# An antibody Fv against an Acinetobacter propeller protein

An arginine on a target loop sits among acidic antibody side chains at the centre of this site. The target is a two-component regulator propeller domain-containing protein from Acinetobacter baumannii, possibly just one domain of it.

Target: GIQALALDADGRLWIGSAAGLDSLAPDRKTVEHHASNLDRRARPVHALLVDADQQLWIGRFGALERRALRGPDAGSVRRFGPGDGVGDY

Starting Fv: VH: QVQLQESGAELMKPGASVKLSCKTSGYNFRLFLIEWLKQRPGHGLEWVGEIFPINGITKYNEKFKGRATFTADTSSNMAYMQLSSLTTEDSAIYYCARDGGFDVDALDYWGQGTSVTVSS VL: DIVMTQSPSSLSVSAGEKVTLSCKSSQSLYHSSLRKNLLAWYQQKPGQAPKLLIYGASTRYSGVPDRFTGSGSGTDFTLTISSVQAEDLAVYYCQNDVRVPVTFGAGTKLELK

Structure prediction before any mutation:
């Protein structure tokens, strides 16, 4: 089931689940899947937060990710893992 | 210091099952995938599958589906692979390896390998 | 499944020579959100487990000598050893790390003349 939700400034609803990261467009009809189930780097998502700078923070087991929602780097992800001192989420 | 220590060599007969172990230390076992790999002379490295110890979710290479079973015991930091219905083609060295996850997108630590010999 | 094709299958060189090993994948190894090519190189010496050399196509793993350089993107990748030393004699494998099933090339065996 769904584990986390966050709304961004454009009205897009971000959805975290065991299946990973999805989003629902502002029209509430179009779903985007932001990783395939074959993607080895897509892990279950249990926490989401959109910050004031429109960065999507994604809590995955053993990692924290920051996804840019805007700008030339939109869609790119920086990861913070156990080597950065991040524990269980 | 990260270490993966595998169980000793196995001599098996066709049709039997074998259970291999992988004892880990030096890191948080729950947070890193454990990969299982098979290596036969002349066949290189073949992925058997993986387990994520924190939630027990497994993925299997289709070639081994139904015969391979992975488990993990987070209280003892042990991963296991059971392979059933053995044939001589299962004779190989089997490795456990850690996927470095978000720190390293690759298999950064490997066990020493377990030799399994299946002969009639 | 992503098929990984390595060439040559074996290579015999003199110490100090530069060698280039090829790895090609049947599908792109580029991960769009991470903006990385998820390709790894491993070295396996006789009687030993493989050891990680390069990840992310071009990042040297800790402790790997500078003479090892990974390059390439998409479907075409190269491992270069700038000046081969005796301890570099091994089989080298490339690996798809982008999607399941995990797949490896058949390996390139590097021998000293």
């Amino acid at each position: 089931g769904i584990q986390a939700l966050a709304l961004d400034a454009d009205g897009r609803l971000w959805i975290g689940s065991a299946a990973g990261l999805d989003s629902l467009a502002p029209d509430r009809k179009t779903v985007e899947h932001h990783a395939s189930n074959l993607d080895r780097r897509a892990r279950p998502v249990h926490a989401l937060l959109v910050d004031a700078d429109q960065q999507l923070w994604i809590g995955r087991f053993g990692a924290l990710e920051r996804r840019a929602l805007r700008g030339p780097d939109a869609g790119s992800v920086r990861r913070f893992g156990p080597g950065d001192g991040v524990g269980d989420y | 210091q990260v270490q993966l220590q595998e169980s000793g060599a196995e001599l098996m007969k066709p049709g039997a099952s074998v259970k291999l172990s992988c004892k880990t230390s030096g890191y948080n076992f729950r947070l890193f995938l454990i990969e299982w790999l098979k290596q036969r002379p002349g066949h290189g490295l073949e992925w058997v599958g993986e387990i994520f110890p924190i939630n027990g979710i497994t993925k299997y290479n289709e070639k081994f589906k139904g015969r391979a079973t992975f488990t993990a015991d987070t209280s003892s930091n042990m991963a296991y692979m059971q392979l059933s219905s053995l044939t001589t083609e299962d004779s190989a060295i089997y490795y456990c390896a850690r996927d470095g996850g978000f720190d390293v997108d690759a298999l950064d630590y490997w066990g020493q390998g377990t030799s399994v010999t299946v002969s009639s | 499944d992503i098929v990984m094709t390595q060439s040559p299958s074996s290579l015999s060189v003199s110490a100090g020579e530069k060698v280039t090993l090829s790895c090609k994948s049947s599908q792109s190894l580029y991960h769009s959100s991470l903006r990385k090519n998820l390709l790894a190189w491993y070295q396996q010496k006789p009687g030993q487990a493989p050891k990680l050399l390069i990840y992310g196509a071009s990042t040297r793993y800790s402790g790997v000598p500078d003479r090892f350089t990974g390059s390439g993107s998409g479907t075409d990748f190269t491992l270069t050893i700038s000046s081969v030393q005796a301890e570099d004699l091994a089989v080298y494998y490339c690996q798809n790390d982008v999607r399941v099933p995990v797949t490896f090339g058949a390996g390139t065996k590097l021998e000293l003349k």

That arginine is R40. Target residues have no prefix, while H: and L: mark the antibody's heavy and light chains, each numbered sequentially. All structures and binding effects here are computed, not measured. Each variant is built on and compared with the current lead, initially the starting Fv.

## The pocket around R40 and R41

Variant 1 combines H:E35L, H:D105S and L:D97F. H:E35 forms a salt bridge with R40, H:D105 with R41 and R79, and L:D97 with R40 and R41. The set is predicted to be very harmful. No reliable binding pose emerges, probably because the arginines lose so much countercharge.

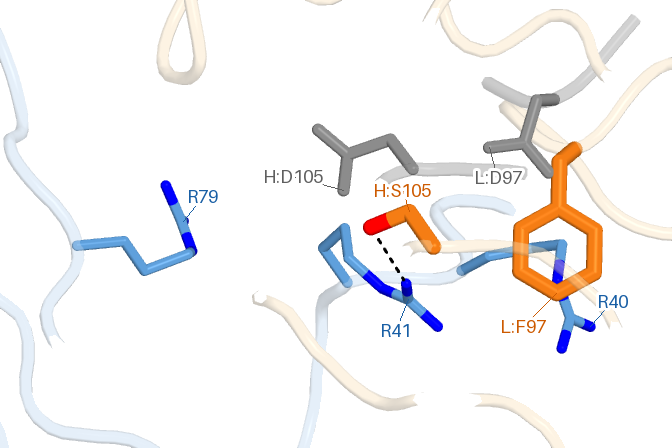
L:D97F and H:D105S are shown with R40, R41 and R79, with old side chains gray, new ones orange and target residues blue. In every panel, a dashed line is a polar contact in that particular model; some don't hold up in repeat predictions, and the text doesn't count them.

Variant 2 makes H:A106D, L:R35S and L:D97R. H:A106 grazes R41, L:R35 pairs with D73, and L:D97 bridges R40 and R41. Again the prediction is severe harm, with an uncertain pose. Placing an arginine against the target's arginines is a plausible cause.

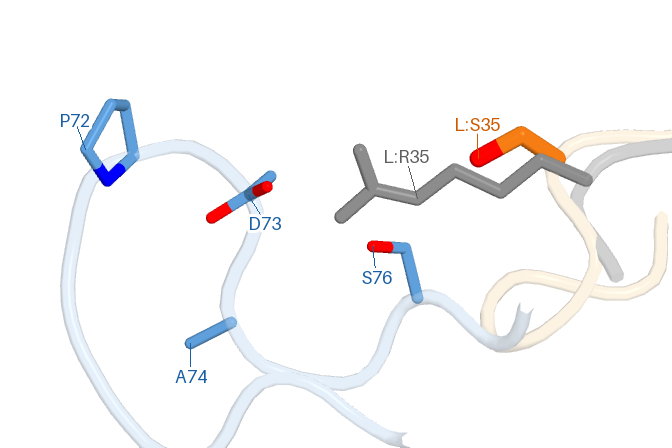
L:R35S is shown with D73 and S76.

Variant 3 carries H:G101F, H:D103Y and L:D97N. H:G101 lies loosely by R41, R43 and R79, H:D103 hydrogen-bonds to the G83 backbone near the like-charged D84, and L:D97 has its salt bridges. These substitutions are predicted to be harmless but no gain, so the lead stays. H:F101 packs against R41, R43 and A63, H:Y103 makes little contact, and L:N97 hydrogen-bonds to R40. A small polar side chain may suffice at L:97, or the new packing may compensate.

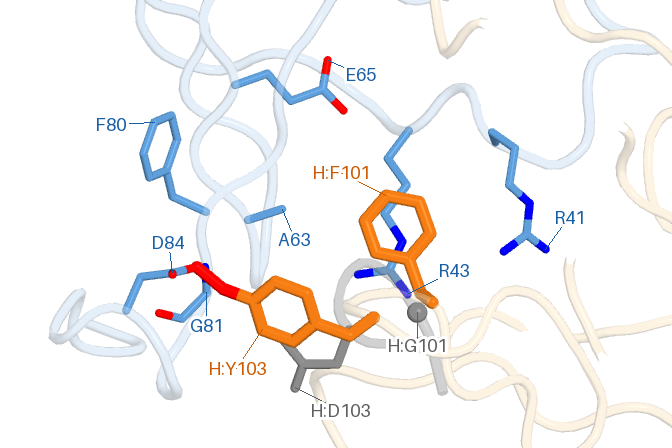
H:G101F and H:D103Y are shown with R41, R43, A63, G81 and D84.

## CDR-H1 and the tip of CDR-H3

Variant 4, H:L33Y, replaces a leucine that only brushes R40 and R43. It is predicted to be neutral and is not kept. The tyrosine merely skims R43 and P44, apparently adding little.

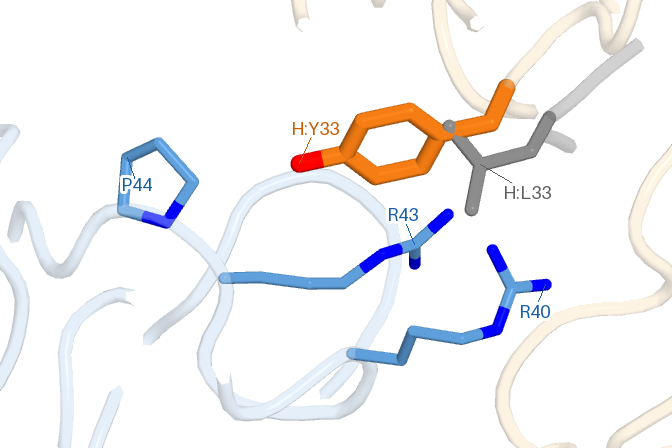
H:L33Y is shown with R40, R43 and P44.

Variant 5 is H:F102W, where phenylalanine rests on G62, A63, R79 and G81. This is predicted to be helpful and becomes the current lead. The tryptophan lies against F80, G81 and P82, and its backbone hydrogen-bonds to R79. The broader ring probably covers this glycine and proline surface better.

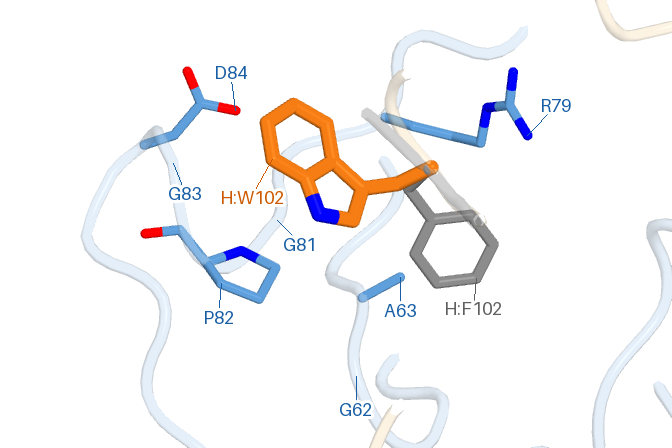
H:F102W is shown with R79, G81 and P82.

Variant 6 brings H:L31S, H:G101D and L:S33L. H:L31 contacts G62, D88 and R43, H:G101 has little contact, and L:S33 shares a backbone hydrogen bond with V77. The combination is predicted to be harmful. H:S31 bonds to D88 and H:D101 to the G83 backbone, but the V77 bond disappears and H:W102 leaves P82. The new polar contacts seem not to repay those losses.

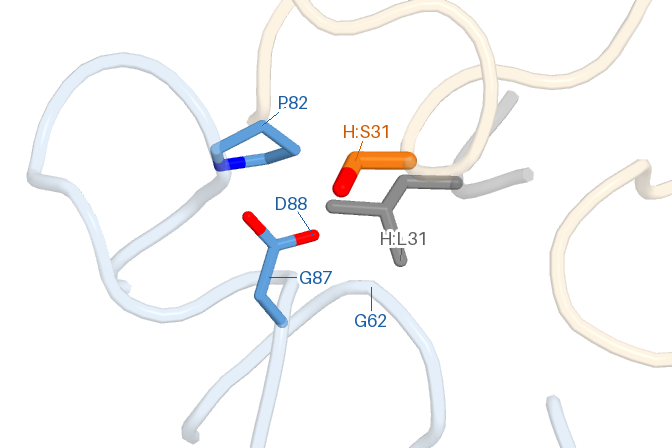
H:L31S is shown with G62, P82 and D88.

## The walls and floor of the pocket

In variant 7, H:L31G, H:F52G and L:H31F replace residues that pack on G62 and D88, on R43 and F61, and on R41, respectively. L:H31 also hydrogen-bonds to D39. Predicted harm is large, and no dependable pose remains. The glycines remove packing surface and phenylalanine cannot make the D39 bond, so either loss could contribute.

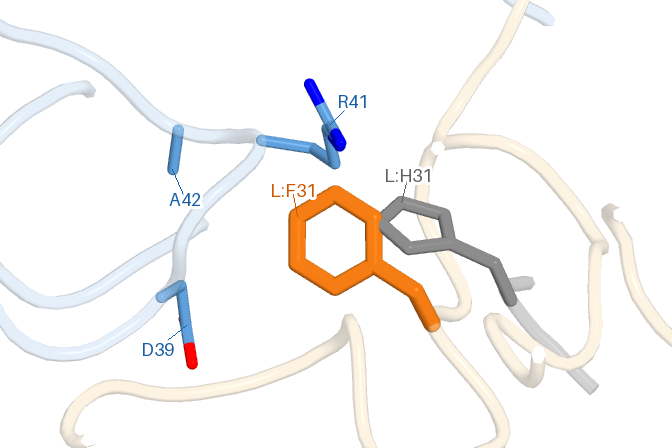
L:H31F is shown with D39 and R41.

Variant 8 has H:N55D, H:D99I and L:L38W. H:N55 sits lightly by P44 and F61, H:D99 pairs with R40 and R41, and L:L38 lies against R41. It is predicted to be strongly harmful, leaving the pose unresolved. Likely causes are the lost charge at H:99 and crowding by the tryptophan.

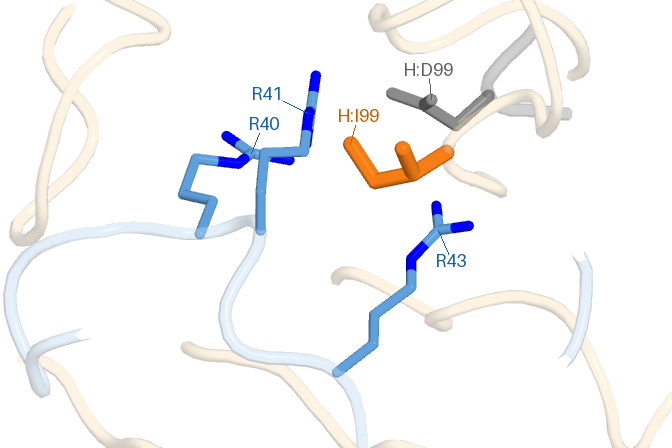
H:D99I is shown with R40, R41 and R43.

Variant 9 joins H:N28S, H:E35N and L:R35V. The old residues hydrogen-bond to D88, pair with R40 and pair with D73, respectively. The prediction is a harmless exchange that leaves the lead in place. H:N35 still hydrogen-bonds to R40, while H:S28 and L:V35 make little contact. This suggests that the D73 salt bridge is dispensable and that H:35 can manage with an amide.

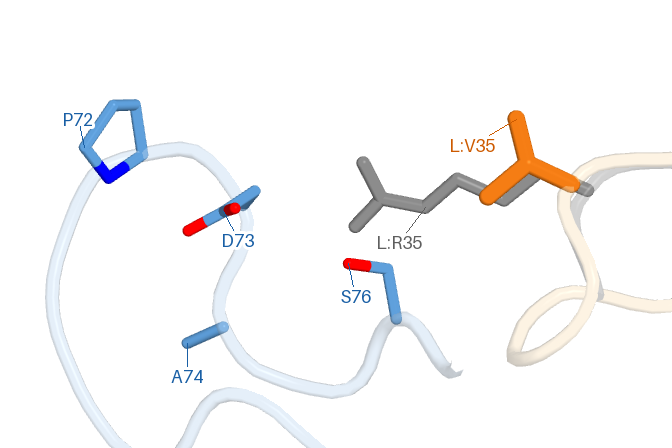
L:R35V is shown with D73 and S76.

## The light-chain loops and their neighbours

Variant 10, L:V98L, alters a residue whose backbone bonds to that of R40. It is predicted to make little difference and is set aside. The bond persists, as expected of a contact that does not use the side chain.

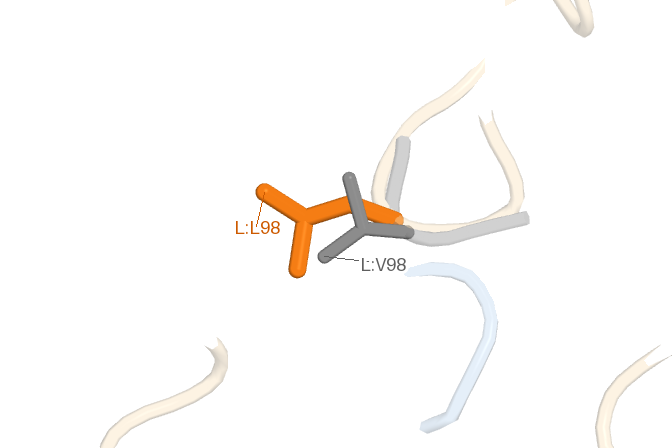
L:V98L is shown with no target residue close enough to draw.

Variant 11 makes H:L31T, H:W102Y and L:L34W. H:L31 contacts G62, D88 and R43, H:W102 covers F80 to P82, and L:L34 touches R41, V77 and R79. Together they are predicted to be harmful. L:W34 keeps the same partners, but H:T31 retains only G62, and H:Y102 shifts to A63 and R79. Giving up the tryptophan's coverage probably contributes.

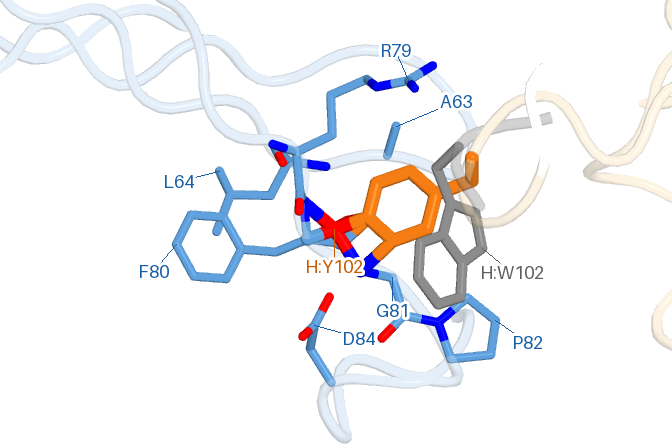
H:W102Y is shown with A63 and R79 to P82.

Variant 12 combines L:K36I, L:V98L and L:R99L. L:K36 sits near the like-charged R79, L:V98 bonds to the R40 backbone, and L:R99 rests on the target's L38. The trio is predicted to be helpful and carries forward as the current lead. Both leucines keep the old contacts, while L:I36 just grazes R79. Since L:V98L alone is neutral, the gain may come from shedding positive charge near this arginine-rich surface.

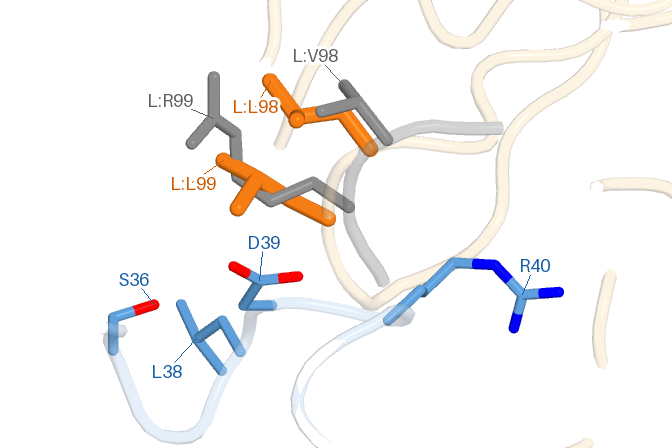
L:V98L and L:R99L are shown with L38, D39 and R40.

## Around R43

Variant 13 introduces H:F32R, H:N55D and H:K59R. H:F32 and H:N55 brush R43 and P44, respectively, and H:K59 bonds to the N37 backbone. A helpful effect is predicted, and all three enter the current lead. H:D55 forms a salt bridge with R43 and packs on F61. H:R59 bonds to the D39 backbone despite lying near R43, and H:R32 makes little contact. The salt bridge is a plausible, though not isolated, source of the gain, which suggests that variant 8 suffers from its other substitutions.

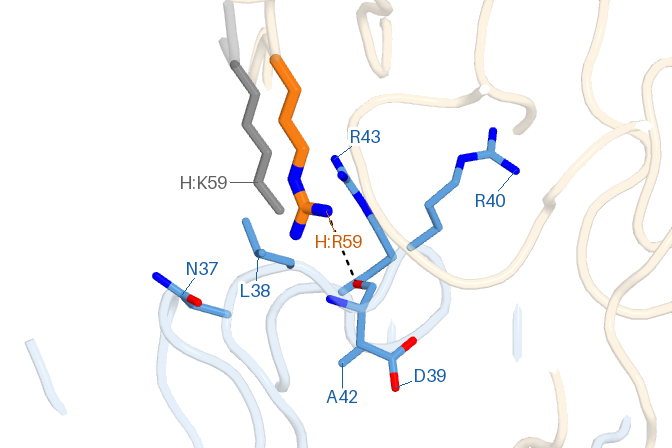
H:K59R is shown with N37, D39 and R43.

Variant 14 carries H:I54F, H:G101Y and L:S33I. H:I54 packs on F61, H:G101 skims R41 and R79, and L:S33 bonds to the V77 backbone. It is predicted to be harmful. H:F54 keeps F61 and H:Y101 reaches R43, but L:I33 trades V77 for R67, and the salt bridges from H:D99 to R41 and L:R35 to D73 vanish. The added bulk may disturb the fit.

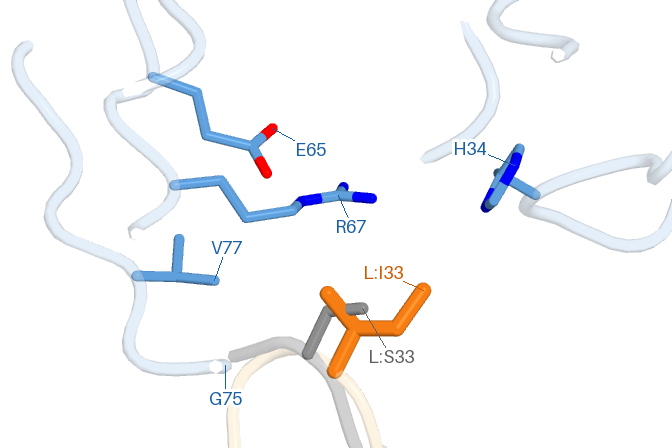
L:S33I is shown with R67 and V77.

Variant 15 makes H:R59V, L:R35Y and L:L98E. The old residues bond to the D39 backbone, pair with D73 and bond to the R40 backbone, respectively. The result is predicted to be very harmful. L:E98 keeps its backbone bond and L:Y35 touches S76 without the D73 salt bridge. H:V59 has no steady contact, and H:D55 loses R43. These losses may matter, but do not clearly explain so large a drop.

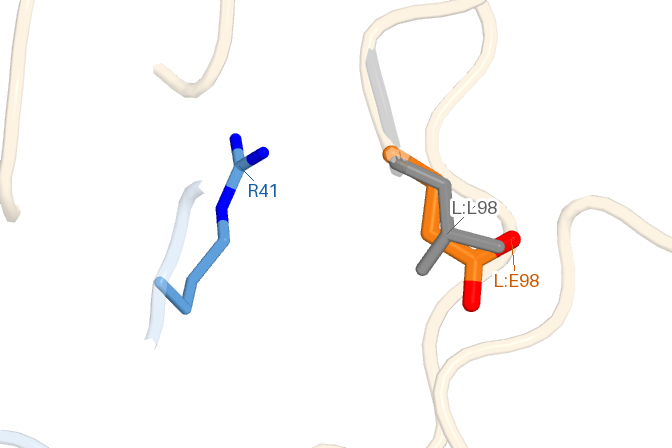
L:L98E is shown with R41.

Variant 16 has H:L33F, H:G101R and L:L38A, all at positions that only lightly touch the target's arginines. The prediction is that they are harmful. H:F33 packs on R43 and L:A38 still just grazes R41. H:R101 bonds to the R40 backbone but brings like charges together, and H:D99 loses its salt bridge with R41. The extra positive charge probably upsets the pocket.

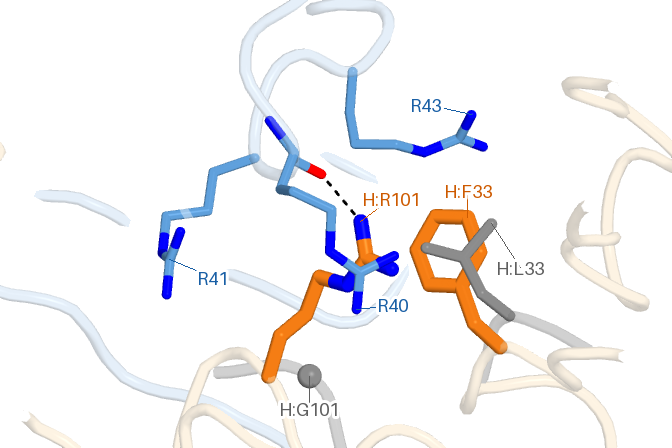
H:G101R and H:L33F are shown with R40, R41 and R43.

## What the target wants

The best design is variant 13, which is predicted to bind far better than the starting Fv. It carries H:F32R, H:N55D, H:K59R, H:F102W, L:K36I, L:V98L and L:R99L.

Final Fv: VH: QVQLQESGAELMKPGASVKLSCKTSGYNFRLRLIEWLKQRPGHGLEWVGEIFPIDGITRYNEKFKGRATFTADTSSNMAYMQLSSLTTEDSAIYYCARDGGWDVDALDYWGQGTSVTVSS VL: DIVMTQSPSSLSVSAGEKVTLSCKSSQSLYHSSLRINLLAWYQQKPGQAPKLLIYGASTRYSGVPDRFTGSGSGTDFTLTISSVQAEDLAVYYCQNDLLVPVTFGAGTKLELK

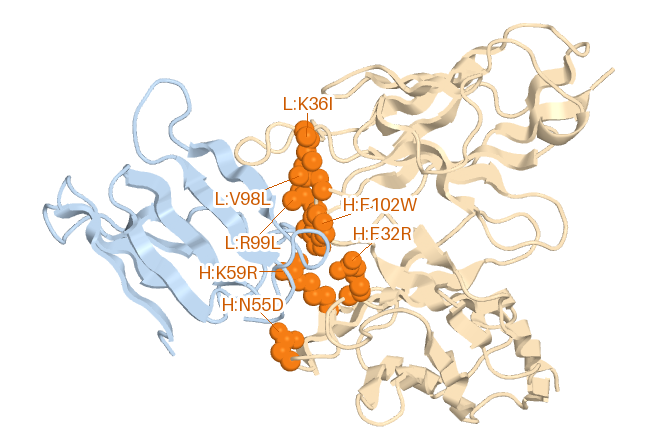
The whole final complex is shown with the target pale blue, the binder pale orange and side chains that differ from the start as orange spheres.

The predictions favor an acidic pocket for R40 and R41, built from H:E35, H:E50, H:D99, H:D105 and L:D97, with H:D105 also reaching R79 and H:D55 meeting R43. Asparagine is tolerated at H:35 or L:97 in the combinations tried.

Around the pocket, they favor tryptophan at H:102 over R79 and G81, the only gain isolated to one substitution. Hydrophobic H:L31, H:F52 and H:I54 cover the F61 and G62 patch, and uncharged side chains suit L:36 and L:99. Backbone hydrogen bonds, from L:S33 to V77 and from CDR-L3 to L38 and R40, hold the light chain in place.

Although the evidence comes from combined substitutions, the predictions argue against hydrophobic replacements for the pocket's acids, arginine at L:97 or H:101, smaller side chains at H:31, and bulky ones at L:33.